# Fitting a minibinder to phosphopantetheine adenylyltransferase

How do you cover a greasy patch of protein without stranding the polar groups around it? That was the problem at this site on phosphopantetheine adenylyltransferase from Methanosarcinaceae, where valines, leucines and isoleucines lay among charged side chains and glycine-rich loops. Burying hydrocarbon generally pays, but a polar group stripped of water needs a new partner.

The target sequence: MVKVVLGGTFEYLHAGHSRLIDKAFLILKESGGGCVHIGLTSDEMAGKKNHAVSEYSVRKNELEKYTAALIEKNGLSKDCCFISKLDDPIGPAAAGDYDYIVVSPETRKGAEKINQIRRDSGLKEIRICEVDFVMADDKIPISSTRIYNGEIDKNGRVQR

The starting 64-residue minibinder: MKSFSSSFSIEKLKKIIETMKEDFPDFSDVFDSLLDRIENADNDSSRIQYISIYIFIMLQMAYD

Predicted starting complex, target first:
């Protein structure tokens, strides 16, 4: 049974974010089961983005819809996904040792630094699973800022 | 011994957080808040396991 973690704001929940989530559940399927923990930013943390973001409850509901469909698609246990607030004292940081973290190319280096300090402290390293960016039609990565500005939709289709 | 080792790891974690502010300047306020919480927890109540996992997940915010 494996434990997989990822995190983010997921506003907007676009195809790049979907690839991260898809990979997490694929790891479960290939490993014969386990759980996925998604650490979702609080409204305070999300408010530090350079665009407006929906409330935590709205973002969580969108994630629940997506993950529920993905759980069914992969034939996984309906109880295999835990979405909780990152800052919750009993949230994803308190859930114990993870086997995998799913990251983007932007966040890979930071994850490697943390594994270095975990190794130096005698803690179990968390395997880093990097997924590639999803490109919009104009060959620039899909991002929430671009969607917010009306440049692309959630699937990278140019709108202007 | 163990306590000293834990304190040394906390100081190294603080240093890593400081360098991450350079790599992720848009999240500088988040890192400052985390550094402040570590200082205010008297270091004796902080856990490297918890803090390191928190940062792992928090860094994923950089993916827009």
């Amino acid at each position: 049974m494996v434990k997989v973690v990822l995190g983010g704001t997921f506003e907007y929940l676009h195809a790049g974010h979907s690839r991260l989530i898809d990979k997490a559940f694929l790891i479960l399927k290939e490993s014969g089961g386990g759980c996925v923990h998604i650490g979702l930013t609080s409204d305070e943390m999300a408010g530090k983005k350079n665009h407006a973001v929906s409330e935590y409850s709205v973002r969580k509901n969108e994630l629940e819809k997506y993950t529920a469909a993905l759980i069914e698609k992969n034939g996984l246990s309906k109880d295999c996904c835990f979405i909780s607030k990152l800052d919750d004292p009993i949230g994803p940081a308190a859930a114990g040792d993870y086997d995998y973290i799913v990251v983007s190319p932007e966040t890979r280096k930071g994850a490697e630094k943390i594994n270095q300090i975990r190794r130096d402290s005698g803690l179990k390293e968390i395997r880093i699973c990097e997924v590639d960016f999803v490109m919009a039609d104009d060959k620039i990565p899909i991002s929430s800022t671009r969607i917010y500005n009306g440049e692309i939709d959630k699937n990278g289709r140019v709108q202007r | 011994m163990k306590s000293f080792s834990s304190s040394f790891s906390i100081e190294k974690l603080k240093k890593i957080i400081e360098t991450m502010k350079e790599d992720f300047p848009d999240f500088s306020d988040v890192f400052d808040s985390l550094l402040d919480r570590i200082e205010n927890a008297d270091n004796d109540s902080s856990r490297i396991q918890y803090i390191s996992i928190y940062i792992f997940i928090m860094l994923q915010m950089a993916y827009d």

All structures here were modelled, so read every effect on binding as a prediction rather than a measurement.

The binder began with its third helix along the site and its first helix against the target's Ile117. A script chose the swaps, and each mutant was compared with the parent sequence, meaning the best design up to that point.

## 1. I48V, I53E and Q60M

In the binder's third helix, Ile48 touched the target's Leu123, Ile53 met its Ala93 and Tyr98, and Gln60 lay against its Gly7, Ile101 and Val103 while hydrogen-bonding to Thr107. Bearing I48V, I53E and Q60M, the binder was predicted to bind less strongly.

No reliable pose emerged. Methionine cannot reproduce glutamine's hydrogen bonding, which may have mattered, but the swaps could not be separated.

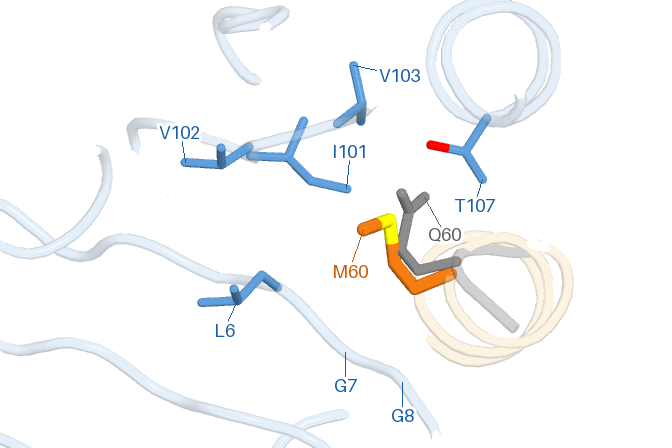
Q60M near the target's Gly7, Ile101, Val103 and Thr107, with the old side chain gray, the new one orange and target residues blue. Only one of the repeated predictions is pictured each time, with dashes for its possible hydrogen bonds; only those that persist from model to model count as bonds in the text.

## 2. L13M, I57F and D64S

The binder's Leu13 rested on the target's Ile117, and Ile57 on its Val5, Leu86 and Pro92. The terminal Asp64 paired with the target's Lys49 and hydrogen-bonded to its His14, Ser144 and Thr145. The L13M, I57F, D64S mutant and the parent sequence came out about even in predicted binding.

Met13 kept the old contact, Phe57 reached the target's Gly7 and Gly39, and Ser64 bonded to its Thr9 backbone. New contacts, including a salt bridge from binder Asp29 to target Lys48, may have offset the lost aspartate network.

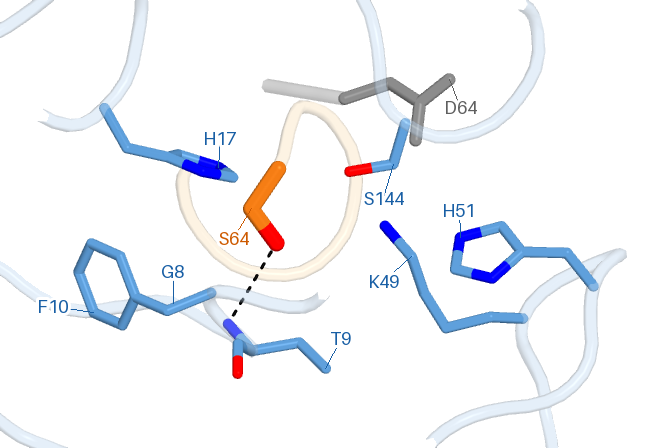
D64S among the target's Gly8, Thr9, Lys49 and Ser144.

## 3. F24Y and D26K

Phe24 and Asp26 sat in a binder loop, neither in steady contact with the target. With F24Y and D26K, the modelled grip neither tightened nor loosened appreciably.

Tyr24 hydrogen-bonded to the backbone of the target's Glu106 and Gly110, while Lys26 grazed its Asn50. Such bonds may merely replace bonds to water.

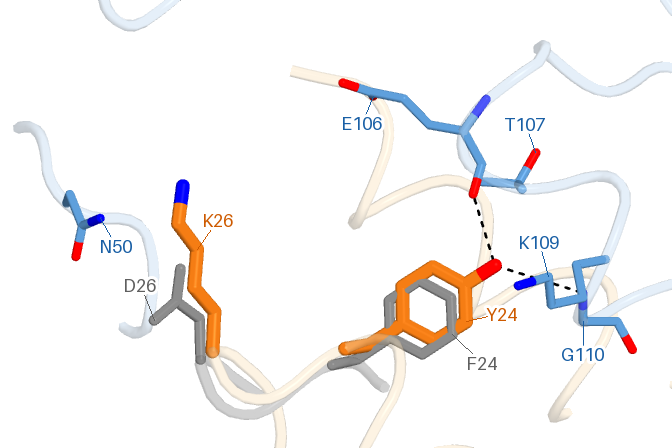
F24Y and D26K with the target's Asn50, Glu106 and Gly110.

## 4. L13D and Y50W

The binder's Leu13 covered the target's Ile117, and Tyr50, in the third helix, lay on its Ala93 and Ala94. Carrying L13D and Y50W, the binder was impaired in predicted binding.

The pose shifted. Trp50 met the target's Pro89, Asp13 only brushed Ile117, and the binder's Ser9 and Lys12 lost contacts. A carboxylate is a poor partner for isoleucine, though the bulkier ring could also have contributed.

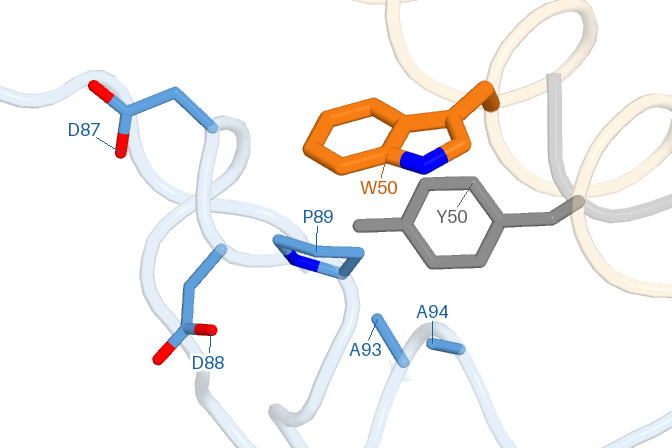
Y50W beside the target's Pro89, Ala93 and Ala94.

## 5. F8L, D42K and I48V

The binder's Phe8, in the first helix, and Asp42, in a loop, had no lasting target contacts, while Ile48 touched the target's Leu123. With F8L, D42K and I48V in place, the mutant was expected to outperform the parent sequence.

Val48 still touched Leu123, and the other two stayed clear. Elsewhere, the binder's Ile16 gained the target's Lys113 and Ile114, and Met58 gained its Met45. The helices may have settled differently, but the swapped residues' own contacts did not explain the gain. This mutant became the parent sequence.

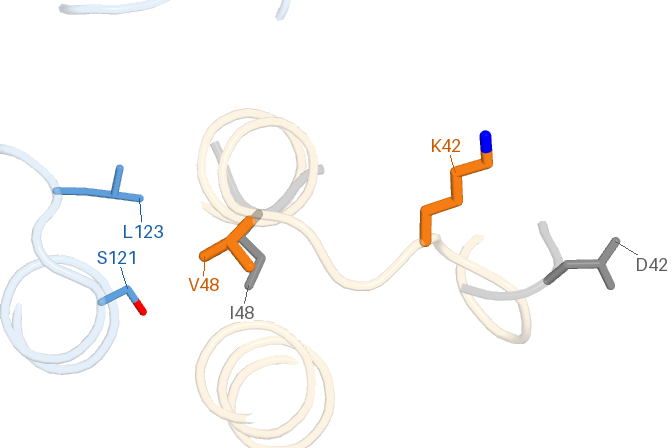
I48V and D42K, shown with the target's Ser121 and Leu123.

## 6. Y50W, I53Y and D64R

The binder's Tyr50 now bonded to the target's Pro89 backbone, Ile53 touched its Ala93, Gly96 and Tyr98, and Asp64 paired with its Lys49. Bearing Y50W, I53Y and D64R, the binder was computed to bind far less strongly.

The model found no convincing placement. Arginine would bring positive charge toward the target's Lys49, and two enlarged side chains may have crowded the neighboring loop.

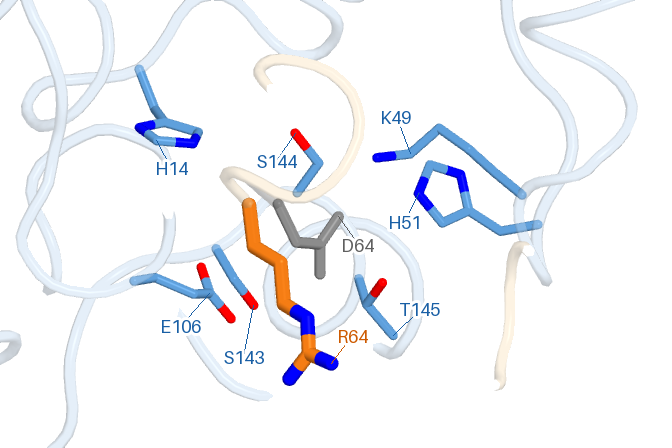
D64R with the target's His14, Lys49, Ser144 and Thr145.

## 7. R37M and A62K

Arg37, in the binder's second helix, grazed the target's Pro89, and Ala62, late in the third, grazed its Glu106 and Thr107. Set against the parent sequence, the R37M, A62K mutant was the weaker predicted binder.

Neither new residue held a contact, so Lys62 formed no salt bridge with the nearby glutamate. The binder's Tyr50 and Ile53 also left the target's Ala93, suggesting a less snug fit.

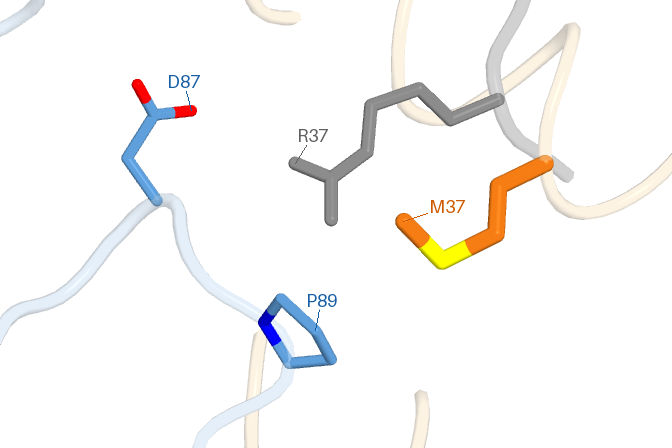
R37M near the target's Asp87 and Pro89.

## 8. K12V, V48H and I53E

The binder's Lys12 leaned on the target's Ile117, Val48 on its Leu123, and Ile53 on its Ala93, Gly96 and Tyr98. The predicted grip of the K12V, V48H, I53E mutant loosened sharply.

Without a trustworthy pose, the cause stayed open. Histidine may have suited the leucine poorly, or valine may have lacked lysine's reach.

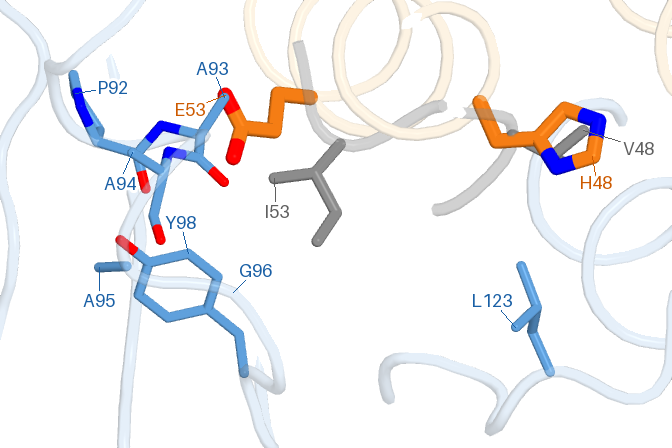
I53E and V48H laid onto the earlier design's pose, near the target's Ala93, Gly96, Tyr98 and Leu123.

## 9. Q60N and Y63F

The binder's Gln60 spanned the target's Gly7, Ile101, Val103 and Thr107, while Tyr63 nestled among its Gly16, His17, Leu20, Ser104 and Phe133. Carrying Q60N and Y63F, the binder was modelled as worse than the parent sequence.

Phe63 retained the ring's contacts and added the target's His14. Asn60 bonded to the target's Val102 backbone but lost Ile101, Val103 and Thr107, making the shortened side chain the likelier cause.

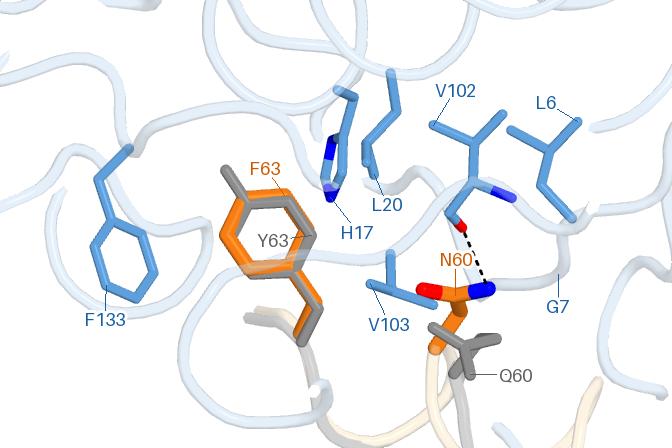
Y63F and Q60N with the target's Gly7, His17, Leu20, Val102 and Phe133.

## 10. Y50F, S52I and A62F

The binder's Tyr50 hydrogen-bonded to the target's Pro89 backbone and Ser52 to its Arg118, while Ala62 skimmed its Glu106 and Thr107. Had Y50F, S52I and A62F gone ahead, the parent sequence would have been much the better predicted binder.

No dependable complex formed in the model. Removing two hydroxyls and adding a large ring could each have hurt.

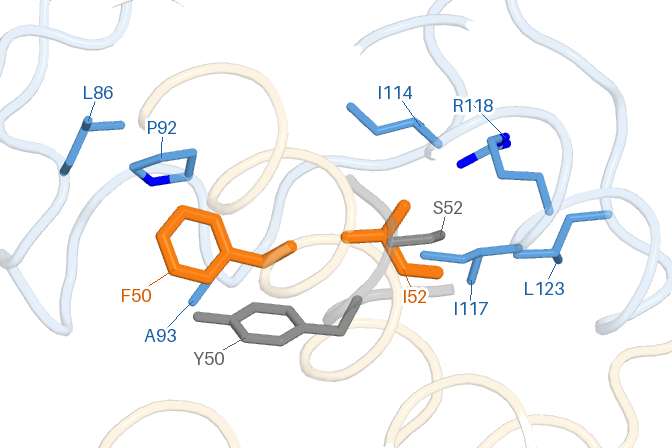
Y50F and S52I near the target's Pro92, Ala93, Ile114 and Arg118.

## 11. R37K and I53E

The binder's Arg37 made glancing contact with the target's Pro89, and Ile53 lay against its Ala93, Gly96 and Tyr98. Bearing R37K and I53E, the binder was predicted to bind more strongly.

Lys37 hydrogen-bonded to the target's Asp87 backbone and touched Ile90. Glu53 kept the target's Tyr98 and bonded to the backbone of Gly96 and Asp97. Both apparently found polar partners along this loop. I53E had also appeared in two weaker mutants, so its value may have depended on its companions. Both swaps entered the parent sequence.

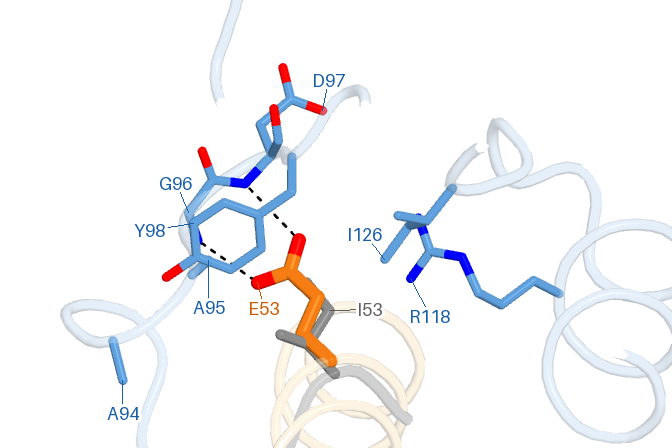
I53E beside the target's Ala95, Gly96, Asp97 and Tyr98.

## 12. S9W and A62Q

Ser9, in the binder's first helix, hydrogen-bonded to the target's Ser121, and Ala62 lightly touched its Glu106 and Thr107. The S9W, A62Q mutant was computed to bind much more weakly than the parent sequence.

Gln62 bonded to the target's Thr107 and the backbone of Gly7 and Ser104. However, Trp9 only grazed Ser121, and the binder's Lys12, Phe27 and Asp29 lost contacts. The new bonds seemed to come at the expense of the wider fit.

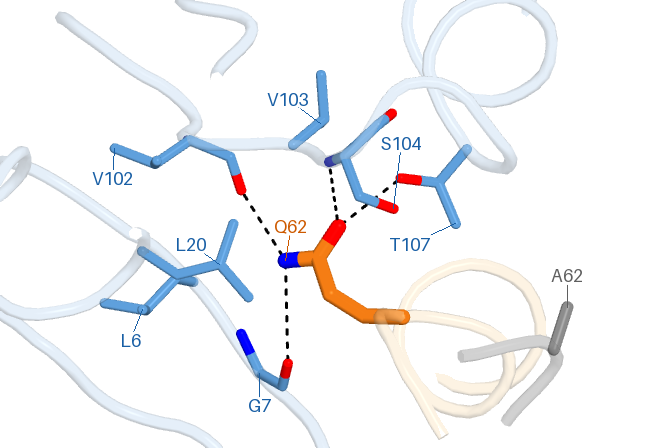
A62Q with the target's Gly7, Ser104 and Thr107, the old binder laid onto the new pose.

## 13. S52T and Y63N

The binder's Ser52 bonded to the target's Arg118, and Tyr63 sat among its His14, His17, Leu20 and Phe133. With S52T and Y63N, the expected grip stayed about the same.

Thr52 preserved the bond and added contact with the target's Ile114. Asn63 traded ring packing for hydrogen bonds to the target's Ser104 and Thr107, so gains and losses plausibly balanced.

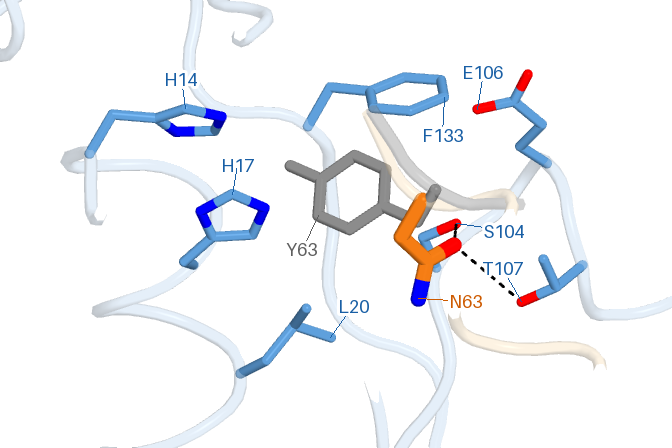
Y63N among the target's His17, Leu20, Ser104, Thr107 and Phe133.

## 14. E53G and I57M

The binder's Glu53 held the backbone of the target's Gly96 and Asp97, and Ile57 rested on its Val5, Leu86 and Tyr98. Carrying E53G and I57M, the binder was severely impaired in predicted binding.

Gly53 merely brushed the target's Ala94, and Met57 kept only Leu86. Glycine removed the bonding side chain and tends to destabilize helices, which might explain why the binder's Phe56, Met58 and Gln60 also lost contacts.

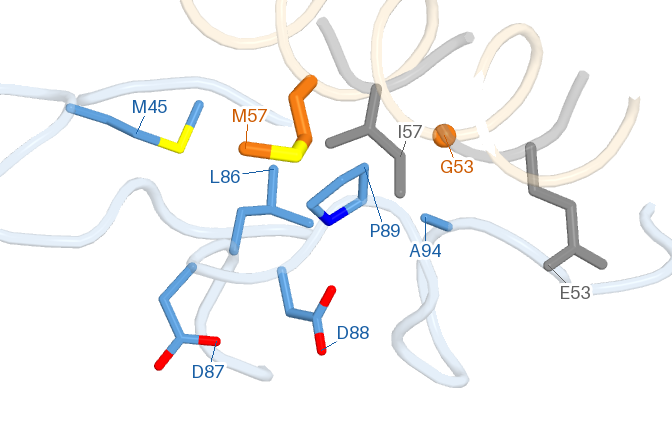
I57M and E53G near the target's Leu86 and Ala94, the old binder laid onto the new pose.

## 15. S9L, D26Y and F27Q

The binder's Ser9 bonded to the target's Ser121, Asp26 skirted its Lys48 and Asn50, and Phe27 leaned on its Lys49. Against S9L, D26Y and F27Q, the parent sequence was expected to remain far the better binder.

The mutant had no credible pose. As with tryptophan, leucine at position 9 removed a small hydrogen-bonding group, though losing the Phe27 ring may have mattered too.

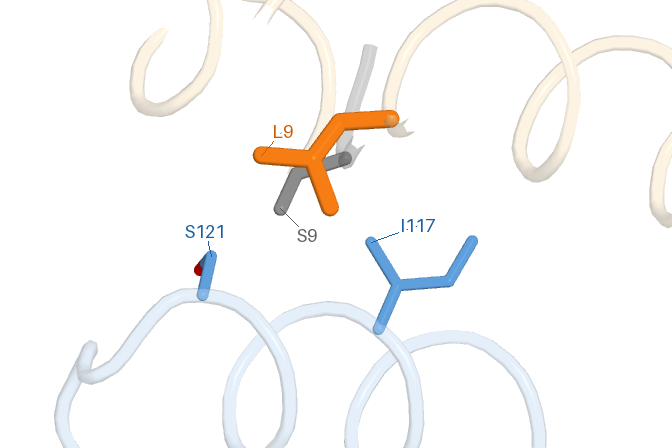
S9L beside the target's Ile117 and Ser121.

## 16. A41V and A62G

Ala41, in a binder loop, just reached the target's Ile90, as Ala62 did its Glu106 and Thr107. Bearing A41V and A62G, the binder was modelled to bind much less strongly.

Val41 made no steady contact, and Gly62 remained marginal. The pose moved, taking the binder's Ser9, Lys12 and Phe27 away from their partners. Glycine may have frayed the helix end, but the local contacts explained little.

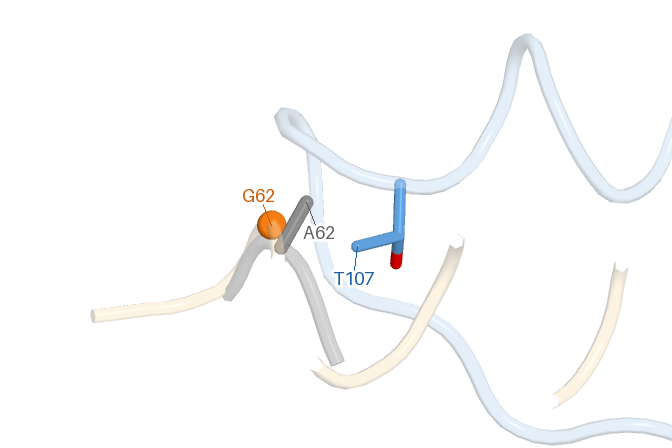
A62G next to the target's Thr107.

## 17. V30P and Y50D

Val30, in the binder's second helix, touched the target's Met45 and Lys48, while Tyr50 covered its Ile90, Gly91, Pro92 and Ala95. Compared with the parent sequence, the V30P, Y50D mutant was a far weaker predicted binder.

Pro30 lost Met45, Asp50 only grazed the target's Pro89, and the binder's Glu53 lost its bond to the target's Gly96. Aspartate probably could not cover the loop as the ring had, and proline may have strained the helix.

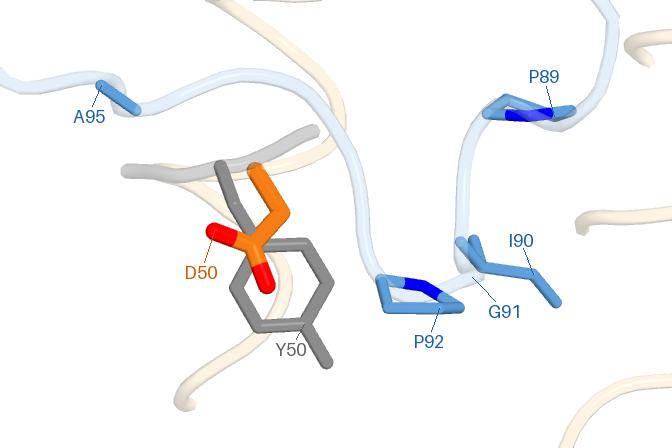
Y50D along the target's Pro89, Ile90, Gly91, Pro92 and Ala95.

## 18. K37N and Y54W

The binder's Lys37 bonded to the target's Asp87 backbone and Tyr54 to its Leu86 backbone, and both touched its Ile90. With K37N and Y54W, the computed grip loosened greatly.

No pose could be trusted. Asparagine was perhaps too short, and tryptophan lacks tyrosine's hydroxyl, so both backbone bonds were at risk.

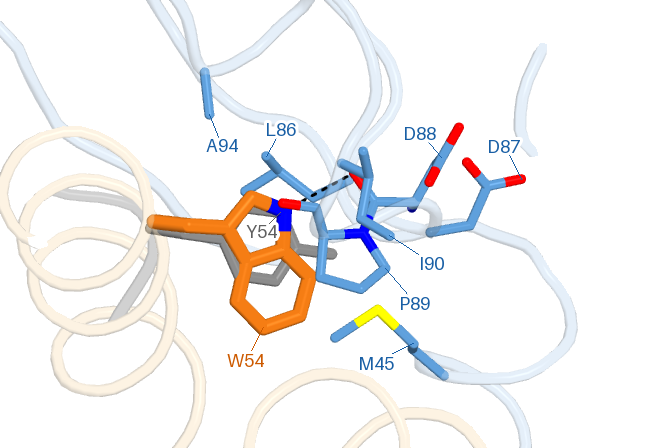
Y54W near the target's Leu86, Asp87, Pro89 and Ile90.

## 19. S33K and A62V

Ser33, in the binder's second helix, had no steady target partner, and Ala62 sat at the edge of the target's Glu106 and Thr107. Carrying S33K and A62V, the binder was improved in predicted binding.

Lys33 lay against the target's Glu44 and formed a salt bridge, while Val62 stayed peripheral. The charge pair was the clearest explanation, although neither swap was tested alone. Both were kept.

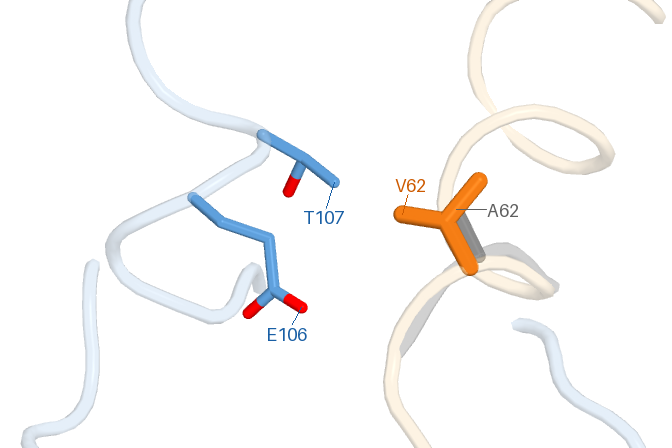
A62V beside the target's Glu106 and Thr107.

## What this target wants from a binder

That last mutant was the best overall, with a confidently modelled interface and far better predicted binding than the start. It carried F8L, S33K, R37K, D42K, I48V, I53E and A62V.

The final sequence: MKSFSSSLSIEKLKKIIETMKEDFPDFSDVFDKLLDKIENAKNDSSRVQYISEYIFIMLQMVYD

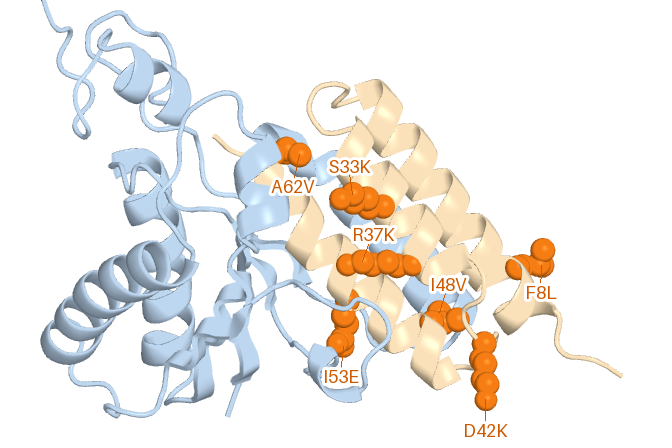
The final complex, with the target pale blue, the binder pale orange and side chains that differ from the start as orange spheres.

The predictions favored a third helix with a nonpolar center. The binder's Phe56, never swapped, sat among the target's Ile101, Ile114, Ile126 and Ile128, while Ile57 covered its Val5 and Leu86. Around them, the preferred designs kept tyrosines at binder positions 50 and 54, a small hydroxyl-bearing residue at 52 for the target's Arg118, and glutamine at 60 for its Thr107. Tyr63 and Asp64 made extensive contacts, yet mutants with asparagine at 63 or serine at 64 held level.

At the edges, the models favored polar side chains that reached a partner: the binder's Ser9 to the target's Ser121, Lys33 to its Glu44, and Lys37 and Glu53 to its loop backbone. Nonpolar residues at 13 and 48 suited the target's Ile117 and Leu123, and alanine or valine suited position 62.

Predicted binding fell in mutants with bulk at binder positions 9 or 62, a replacement for Tyr50 or Gln60, aspartate at 13, arginine at 64, or new glycine or proline in a helix. Because the swaps always came in groups, these remained inferences about what to avoid.